Side-chain edits in a minibinder against dihydropteridine reductase

The target was dihydropteridine reductase from Amoebozoa, with the sequence: MSKNVLVFGGSGSLGSAIVNLFKTKGWNTISVDFRDNTNATQSVSITSSNESEVKRVLSVLGSTKVDSIICAAGGWVGGSIVADDYFQSVQKMLDFNLSSAVATAFLAGKLLNTGGVVVLTGAKSATVPTAGMIGYGISKAATHHLIKSLAETPELSGSSSLGILPVTLDTPSNRQYMPGPYDDWTPLEEVADKLFQWSNDSATRPTNGSLVVVETKKNVTTYSTI

The starting minibinder had the sequence: GSFVEELREFLLSEVKNQSEDFKRKFRKKLNKFLKEVDEHLKKGGSVDNDKEFIRLRKKFFEEAYEDMEEDGLDPVLVFLNFKSFVQEWIKRNR

In silico complex, binder last:
Amino acid sequence: MSKNVLVFGGSGSLGSAIVNLFKTKGWNTISVDFRDNTNATQSVSITSSNESEVKRVLSVLGSTKVDSIICAAGGWVGGSIVADDYFQSVQKMLDFNLSSAVATAFLAGKLLNTGGVVVLTGAKSATVPTAGMIGYGISKAATHHLIKSLAETPELSGSSSLGILPVTLDTPSNRQYMPGPYDDWTPLEEVADKLFQWSNDSATRPTNGSLVVVETKKNVTTYSTI
Amino acid sequence: GSFVEELREFLLSEVKNQSEDFKRKFRKKLNKFLKEVDEHLKKGGSVDNDKEFIRLRKKFFEEAYEDMEEDGLDPVLVFLNFKSFVQEWIKRNR
């Protein structure tokens, strides 16, 4: 029997890697993003992560349930409390990072089969103070809190809520702008494979509500629960 | 002040709590980097999405990466704070 995964942010670098891997493993893949992902079994394009768009996603999916639901959406802009665009940078980070996580959580409550997993994407950098990037830090710290809250949610009893907290993912954008060394960057396929292991076999999952840091050193990727 | 002087003060502040051995090594690398940035700006270069500036900053942070980690400093966080500083400076100066 084929299993279903929904990837919120399925057209991004991480999201498309997840969609591609799950497809090769025989899962039906549902991508929800601003742009279609033609490699997915089903793609639903949205204009934002707001209530009306998320309810439209539910309407399009009908009676479909999922065995894994993953939020791979997110972005980064900097900004301290003295930045001229402080309020705008904070709002942008709430919209990109937190609203997508909140939308994914809502969808999990409606769509996730018992025994399944919801995974949200945090950031290792948001586990310490982020004075130079306040909006980013707030949005990711709130996501970490949401992961823990979902683990205590009765409507998701029997399922798992997990967070993946990368340091630096190996993406085309990061290759353009970020310094190396590149052998300390985590391949997208490493993350996708870990998420597949968690999705496909509940015995591989860390404790419900865990925040898992993904860090790579000299091409060796480690996963550490904090 | 000038971009170079403001950047120096910012980066020295980021490492102020580190060991004296680290700070000594870091200042040497920082001085080299800032000289290169100053020469770039004198040639009419920019710090706003400029290919040469991106190359210079990559070189500096790559050279300092291991020293930062060995002294307990998070090089990715320092780079992101640096990137935020530069973006703010650009906006403040048009």

All structures and outcomes were obtained by computation, and none by experiment.

The first design carried Asn31Asp, and its predicted binding strength was about level with that of the start. Neither side chain at this position in the binder's second helix made lasting contact with the target, which probably explained why the added charge mattered so little. Asn31 was retained.

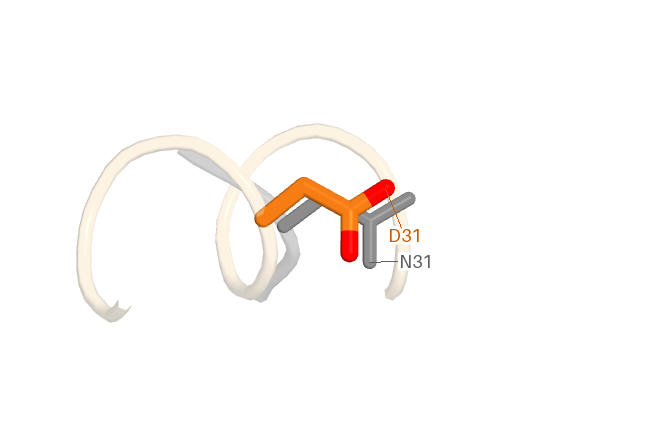
The Asn31Asp edit, with the old side chain in gray and the new in orange; target residues, blue in other close-ups, are too distant to appear. Only one of the repeated predictions is pictured each time, with dashes for its possible hydrogen bonds; only those that persist from model to model count as bonds in the text.

The next design took on Lys58Met, and the result was a large predicted loss of binding. Lys58, in the binder's third helix, had hydrogen-bonded to the backbone of target Arg175 and Gln176 while lying against Tyr177, Met178 and Pro179. The variant could not be placed reliably on the target. Methionine offers a long nonpolar chain but no ammonium group, so the backbone hydrogen bonds may have been what it lacked. The edit was dropped.

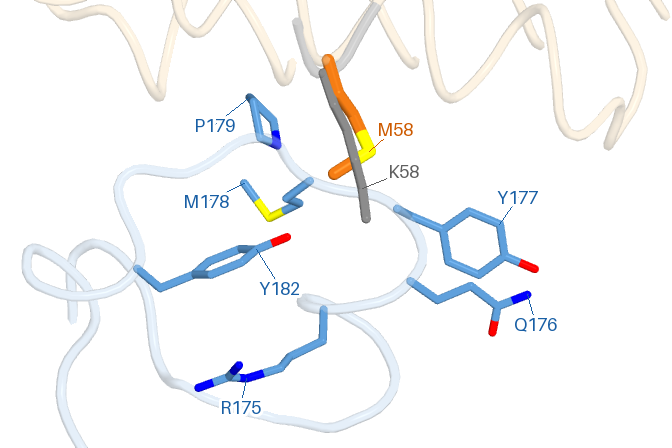
The Lys58Met edit beside target residues Arg175 to Pro179 and Tyr182.

When Asn49Asp was introduced into the starting design, predicted binding improved. This residue lay in a binder loop and only grazed target Tyr177, whether as the amide or as the carboxylate, so the contacts did not account for the gain. The variant became the best design so far.

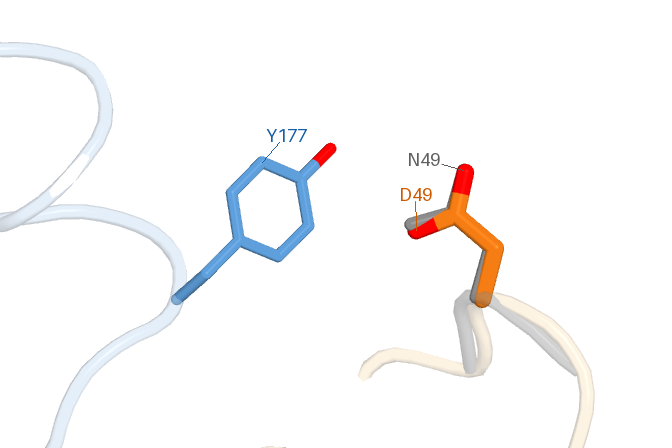
The Asn49Asp edit beside target Tyr177.

With Lys83Met added, computed binding strength was higher than for the best design so far. Both side chains, projecting from the binder's fourth helix, rested on target Trp76. Methionine can cover an indole ring without drawing a charge away from water, a plausible source of the advantage. Although binder Leu80 lost its contact with target Met178, the edit was carried forward with Asp49.

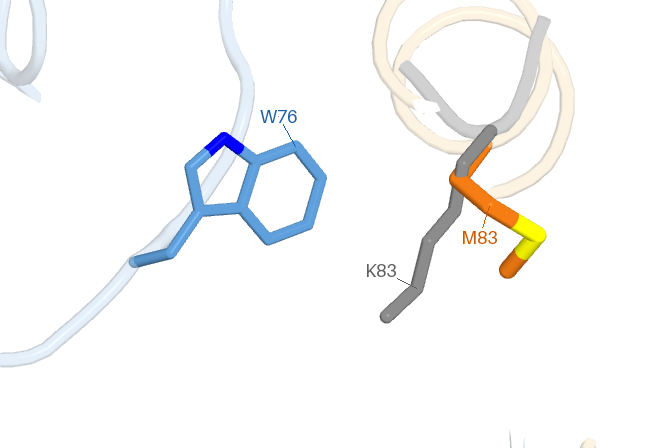
The Lys83Met edit beside target Trp76.

The binder then took on the reversal Asp49Asn, with essentially no change in predicted binding. In the model containing Met83, Asp49 lay against target Tyr177 and hydrogen-bonded to it. Asparagine only brushed that residue, while binder Leu80 regained its contact with target Met178. These changes may have offset each other, and the earlier benefit of aspartate appeared uncertain or dependent on its surroundings. Asp49 stayed.

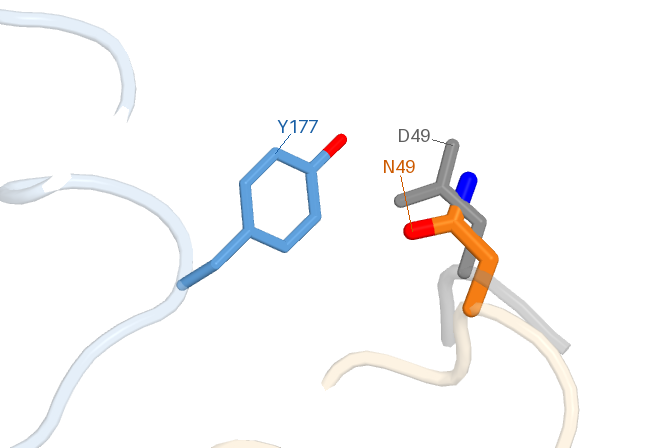
The Asp49Asn edit beside target Tyr177.

When Lys58Tyr was introduced into the best design so far, modelled binding was greatly weakened. No dependable arrangement of the complex emerged. A rigid aromatic ring was presumably a poor substitute for a flexible chain that could run along target Tyr177, Met178 and Pro179 and bring a positive charge to the neighbouring backbone. Lysine was kept.

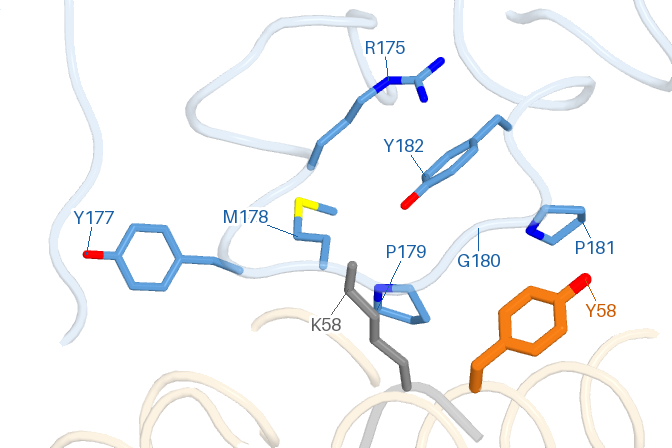
The Lys58Tyr edit beside target Arg175 and residues Tyr177 to Tyr182.

For the Ile54Asp design, predicted binding strength was far lower than for the best design so far. Ile54, in the binder's third helix, had rested against target Tyr177, and the variant's position on the target was too uncertain for new contacts to be read. Aspartate probably removed a nonpolar partner for the ring and left a charge that was costly to bury. The edit was discarded.

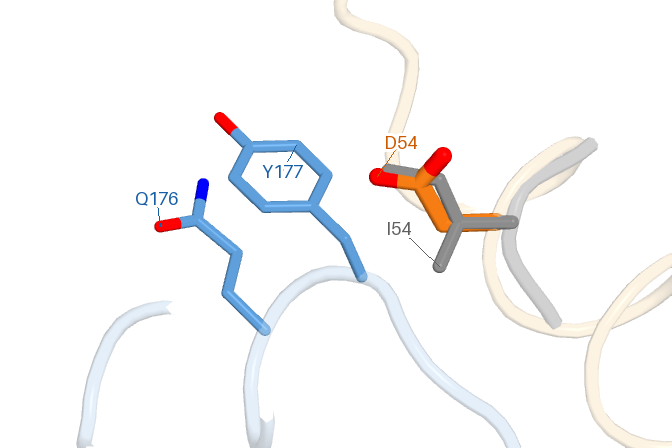
The Ile54Asp edit beside target Gln176 and Tyr177.

Giving the binder Glu62Val resulted in a large loss of computed binding. From the third helix, Glu62 had lain against target Pro179 and Gly180 and hydrogen-bonded to the backbone of Gly180. Valine preserved the packing, and binder Tyr65 gained packing against target Asp184, but a hydrocarbon side chain could not supply the hydrogen bond. That loss, perhaps with the weaker helical preference of valine, was a likely cause. Glu62 remained.

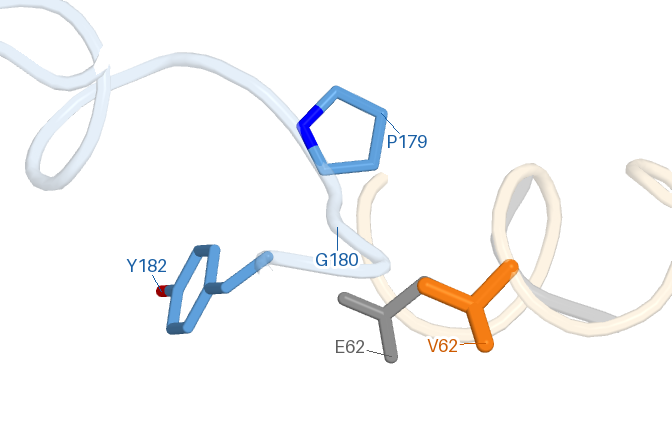
The Glu62Val edit beside target Pro179, Gly180 and Tyr182.

When Arg57Tyr was introduced into the binder's third helix, predicted binding improved greatly. Arginine and tyrosine each hydrogen-bonded to the backbone of target Tyr177, so the contacts alone did not explain the difference. Tyrosine may have offered the same bond from a less flexible, uncharged side chain that cost less to hold in place. Tyr57 joined Asp49 and Met83 in the best design so far.

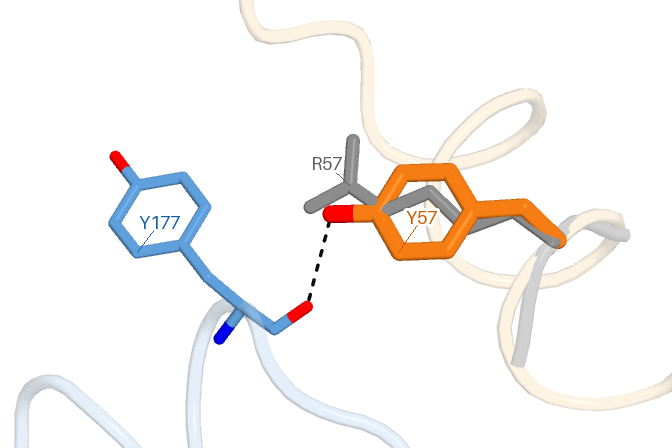
The Arg57Tyr edit beside target Tyr177.

The Leu12Glu design had a predicted binding strength about level with that of the best design so far. Neither leucine nor glutamate at this site in the binder's first helix engaged the target consistently, which probably allowed so marked a change in chemistry to pass with little effect. The edit was not adopted.

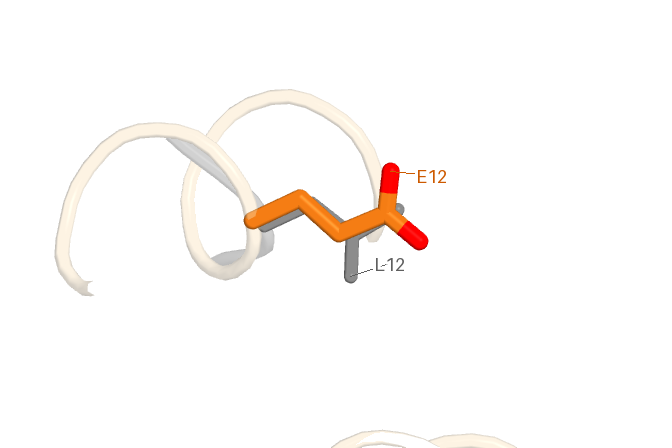
The Leu12Glu edit, with no target residue near enough to be shown.

Another design took on Met83Pro, and a large loss of binding was predicted. Methionine had leaned on target Trp76, whereas the variant yielded no trustworthy model of the complex. Proline has little reach and lacks the backbone amide hydrogen that a helix uses, so it may have both abandoned the indole and distorted the binder's fourth helix. Met83 was retained.

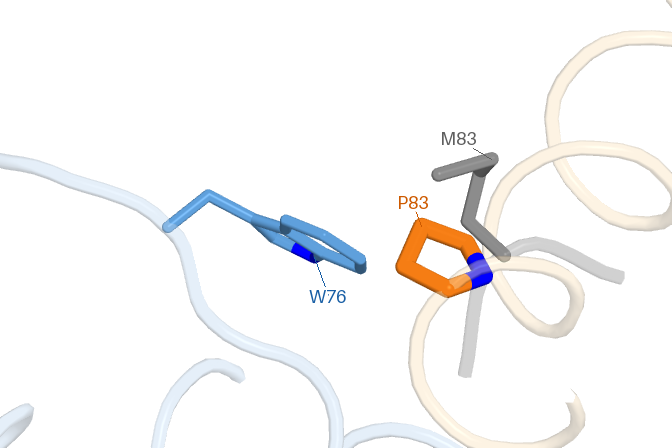
The Met83Pro edit beside target Trp76, with the variant superimposed on the earlier design's pose.

When Glu62Asp was introduced into the best design so far, computed binding was greatly weakened. Aspartate kept the charge and the hydrogen bond to the backbone of target Gly180 but, being one methylene shorter, lost the packing against Pro179 and Gly180. Taken with the valine result, this suggested that neither the bond nor the packing sufficed alone. The edit was set aside.

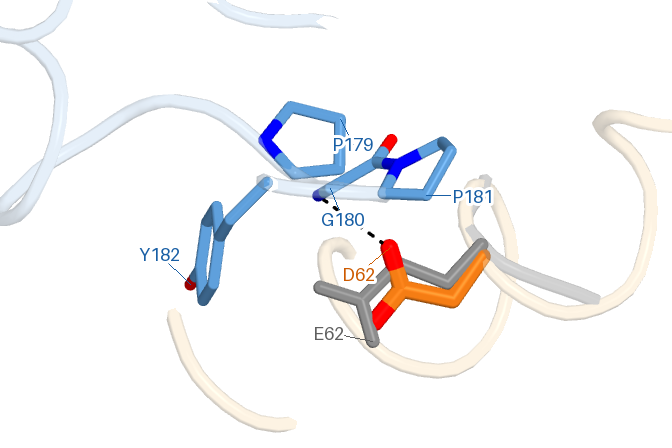
The Glu62Asp edit beside target Pro179, Gly180, Pro181 and Tyr182.

For the Tyr57Val design, expected binding strength was far lower than for the best design so far. The hydrogen bond to the backbone of target Tyr177 disappeared, and no persistent contact replaced it. Valine has no polar group and was apparently too short to span a gap that both arginine and tyrosine had crossed. Tyr57 stayed.

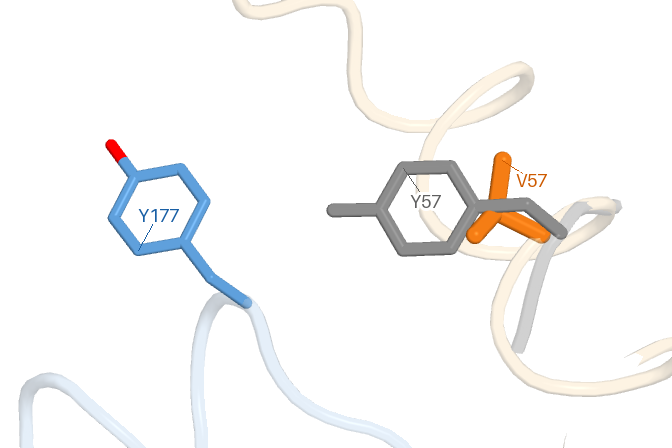
The Tyr57Val edit beside target Tyr177.

Giving the binder Glu62Asn resulted in a predicted loss of binding, though a less severe one than with valine or aspartate. Asparagine kept both the backbone hydrogen bond and the packing at target Gly180, but lacked glutamate's contact with Pro179. Retaining the bond along with part of the packing may have limited the damage. Glutamate was kept.

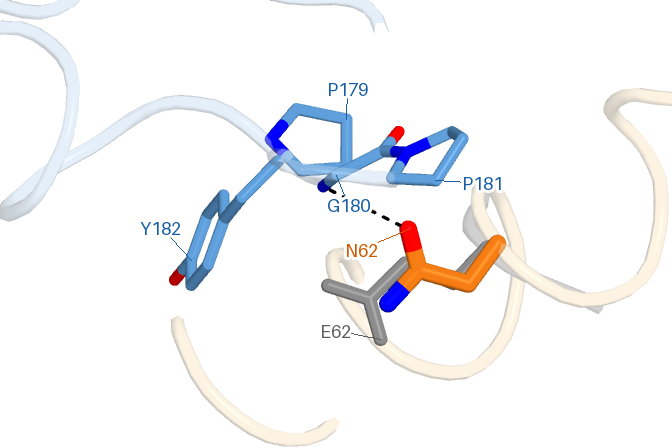
The Glu62Asn edit beside target Pro179, Gly180, Pro181 and Tyr182.

When Lys58Thr was introduced into the best design so far, predicted binding was greatly weakened. Threonine still touched target Pro179, but the hydrogen bonds to the backbone of Arg175 and Gln176 were gone, as was the packing against Tyr177 and Met178. Together with the methionine and tyrosine results, this implied a need for length, flexibility and a hydrogen-bonding tip in one side chain. The edit was dropped.

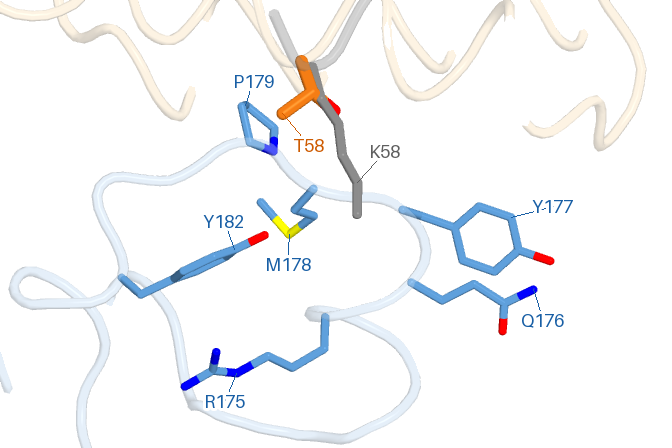
The Lys58Thr edit beside target residues Arg175 to Pro179 and Tyr182.

The best design overall combined Asn49Asp, Arg57Tyr and Lys83Met. It was predicted to bind far better than the start, and its interface was modelled with confidence.

Its sequence was: GSFVEELREFLLSEVKNQSEDFKRKFRKKLNKFLKEVDEHLKKGGSVDDDKEFIRLYKKFFEEAYEDMEEDGLDPVLVFLNFMSFVQEWIKRNR

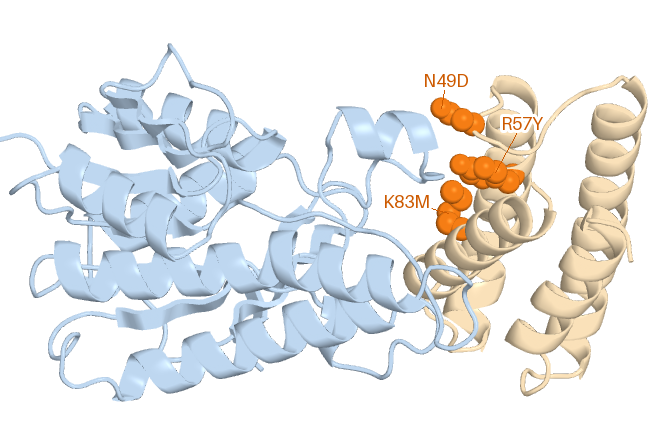
The whole final complex, with the target in pale blue, the binder in pale orange and the side chains that differ from the start as orange spheres.

The predictions favored a binder whose third helix followed the target from Arg175 to Gly180, combining hydrogen bonds to its backbone with close packing. In that helix, position 54 preferred nonpolar isoleucine to aspartate against target Tyr177. Position 57 needed a side chain able to reach and bond to the backbone of the same residue, with tyrosine the best tried. Binder Lys58 and Glu62, each offering a long stem and a charged tip, outperformed every replacement. In the fourth helix, position 83 favored a flexible, uncharged methionine against target Trp76. The case for aspartate at loop position 49 was less secure.

Other binder contacts were present in the final model but went untested. Phe61 and Phe79 lay against target Pro179, and Leu80 against target Trp76 and Met133. Binder Tyr65, Ser84 and Glu88 supplied hydrogen bonds, while Glu69 and Lys91 formed salt bridges with target Lys217 and Asp85, respectively. Edits away from the interface, at binder positions 12 and 31, offered no predicted gain. The changes to avoid, according to the predictions, were shorter side chains that lost contacts at 57, 58 or 62, removal of the lysine's ammonium group at 58, a carboxylate at 54, and proline within the helix at 83.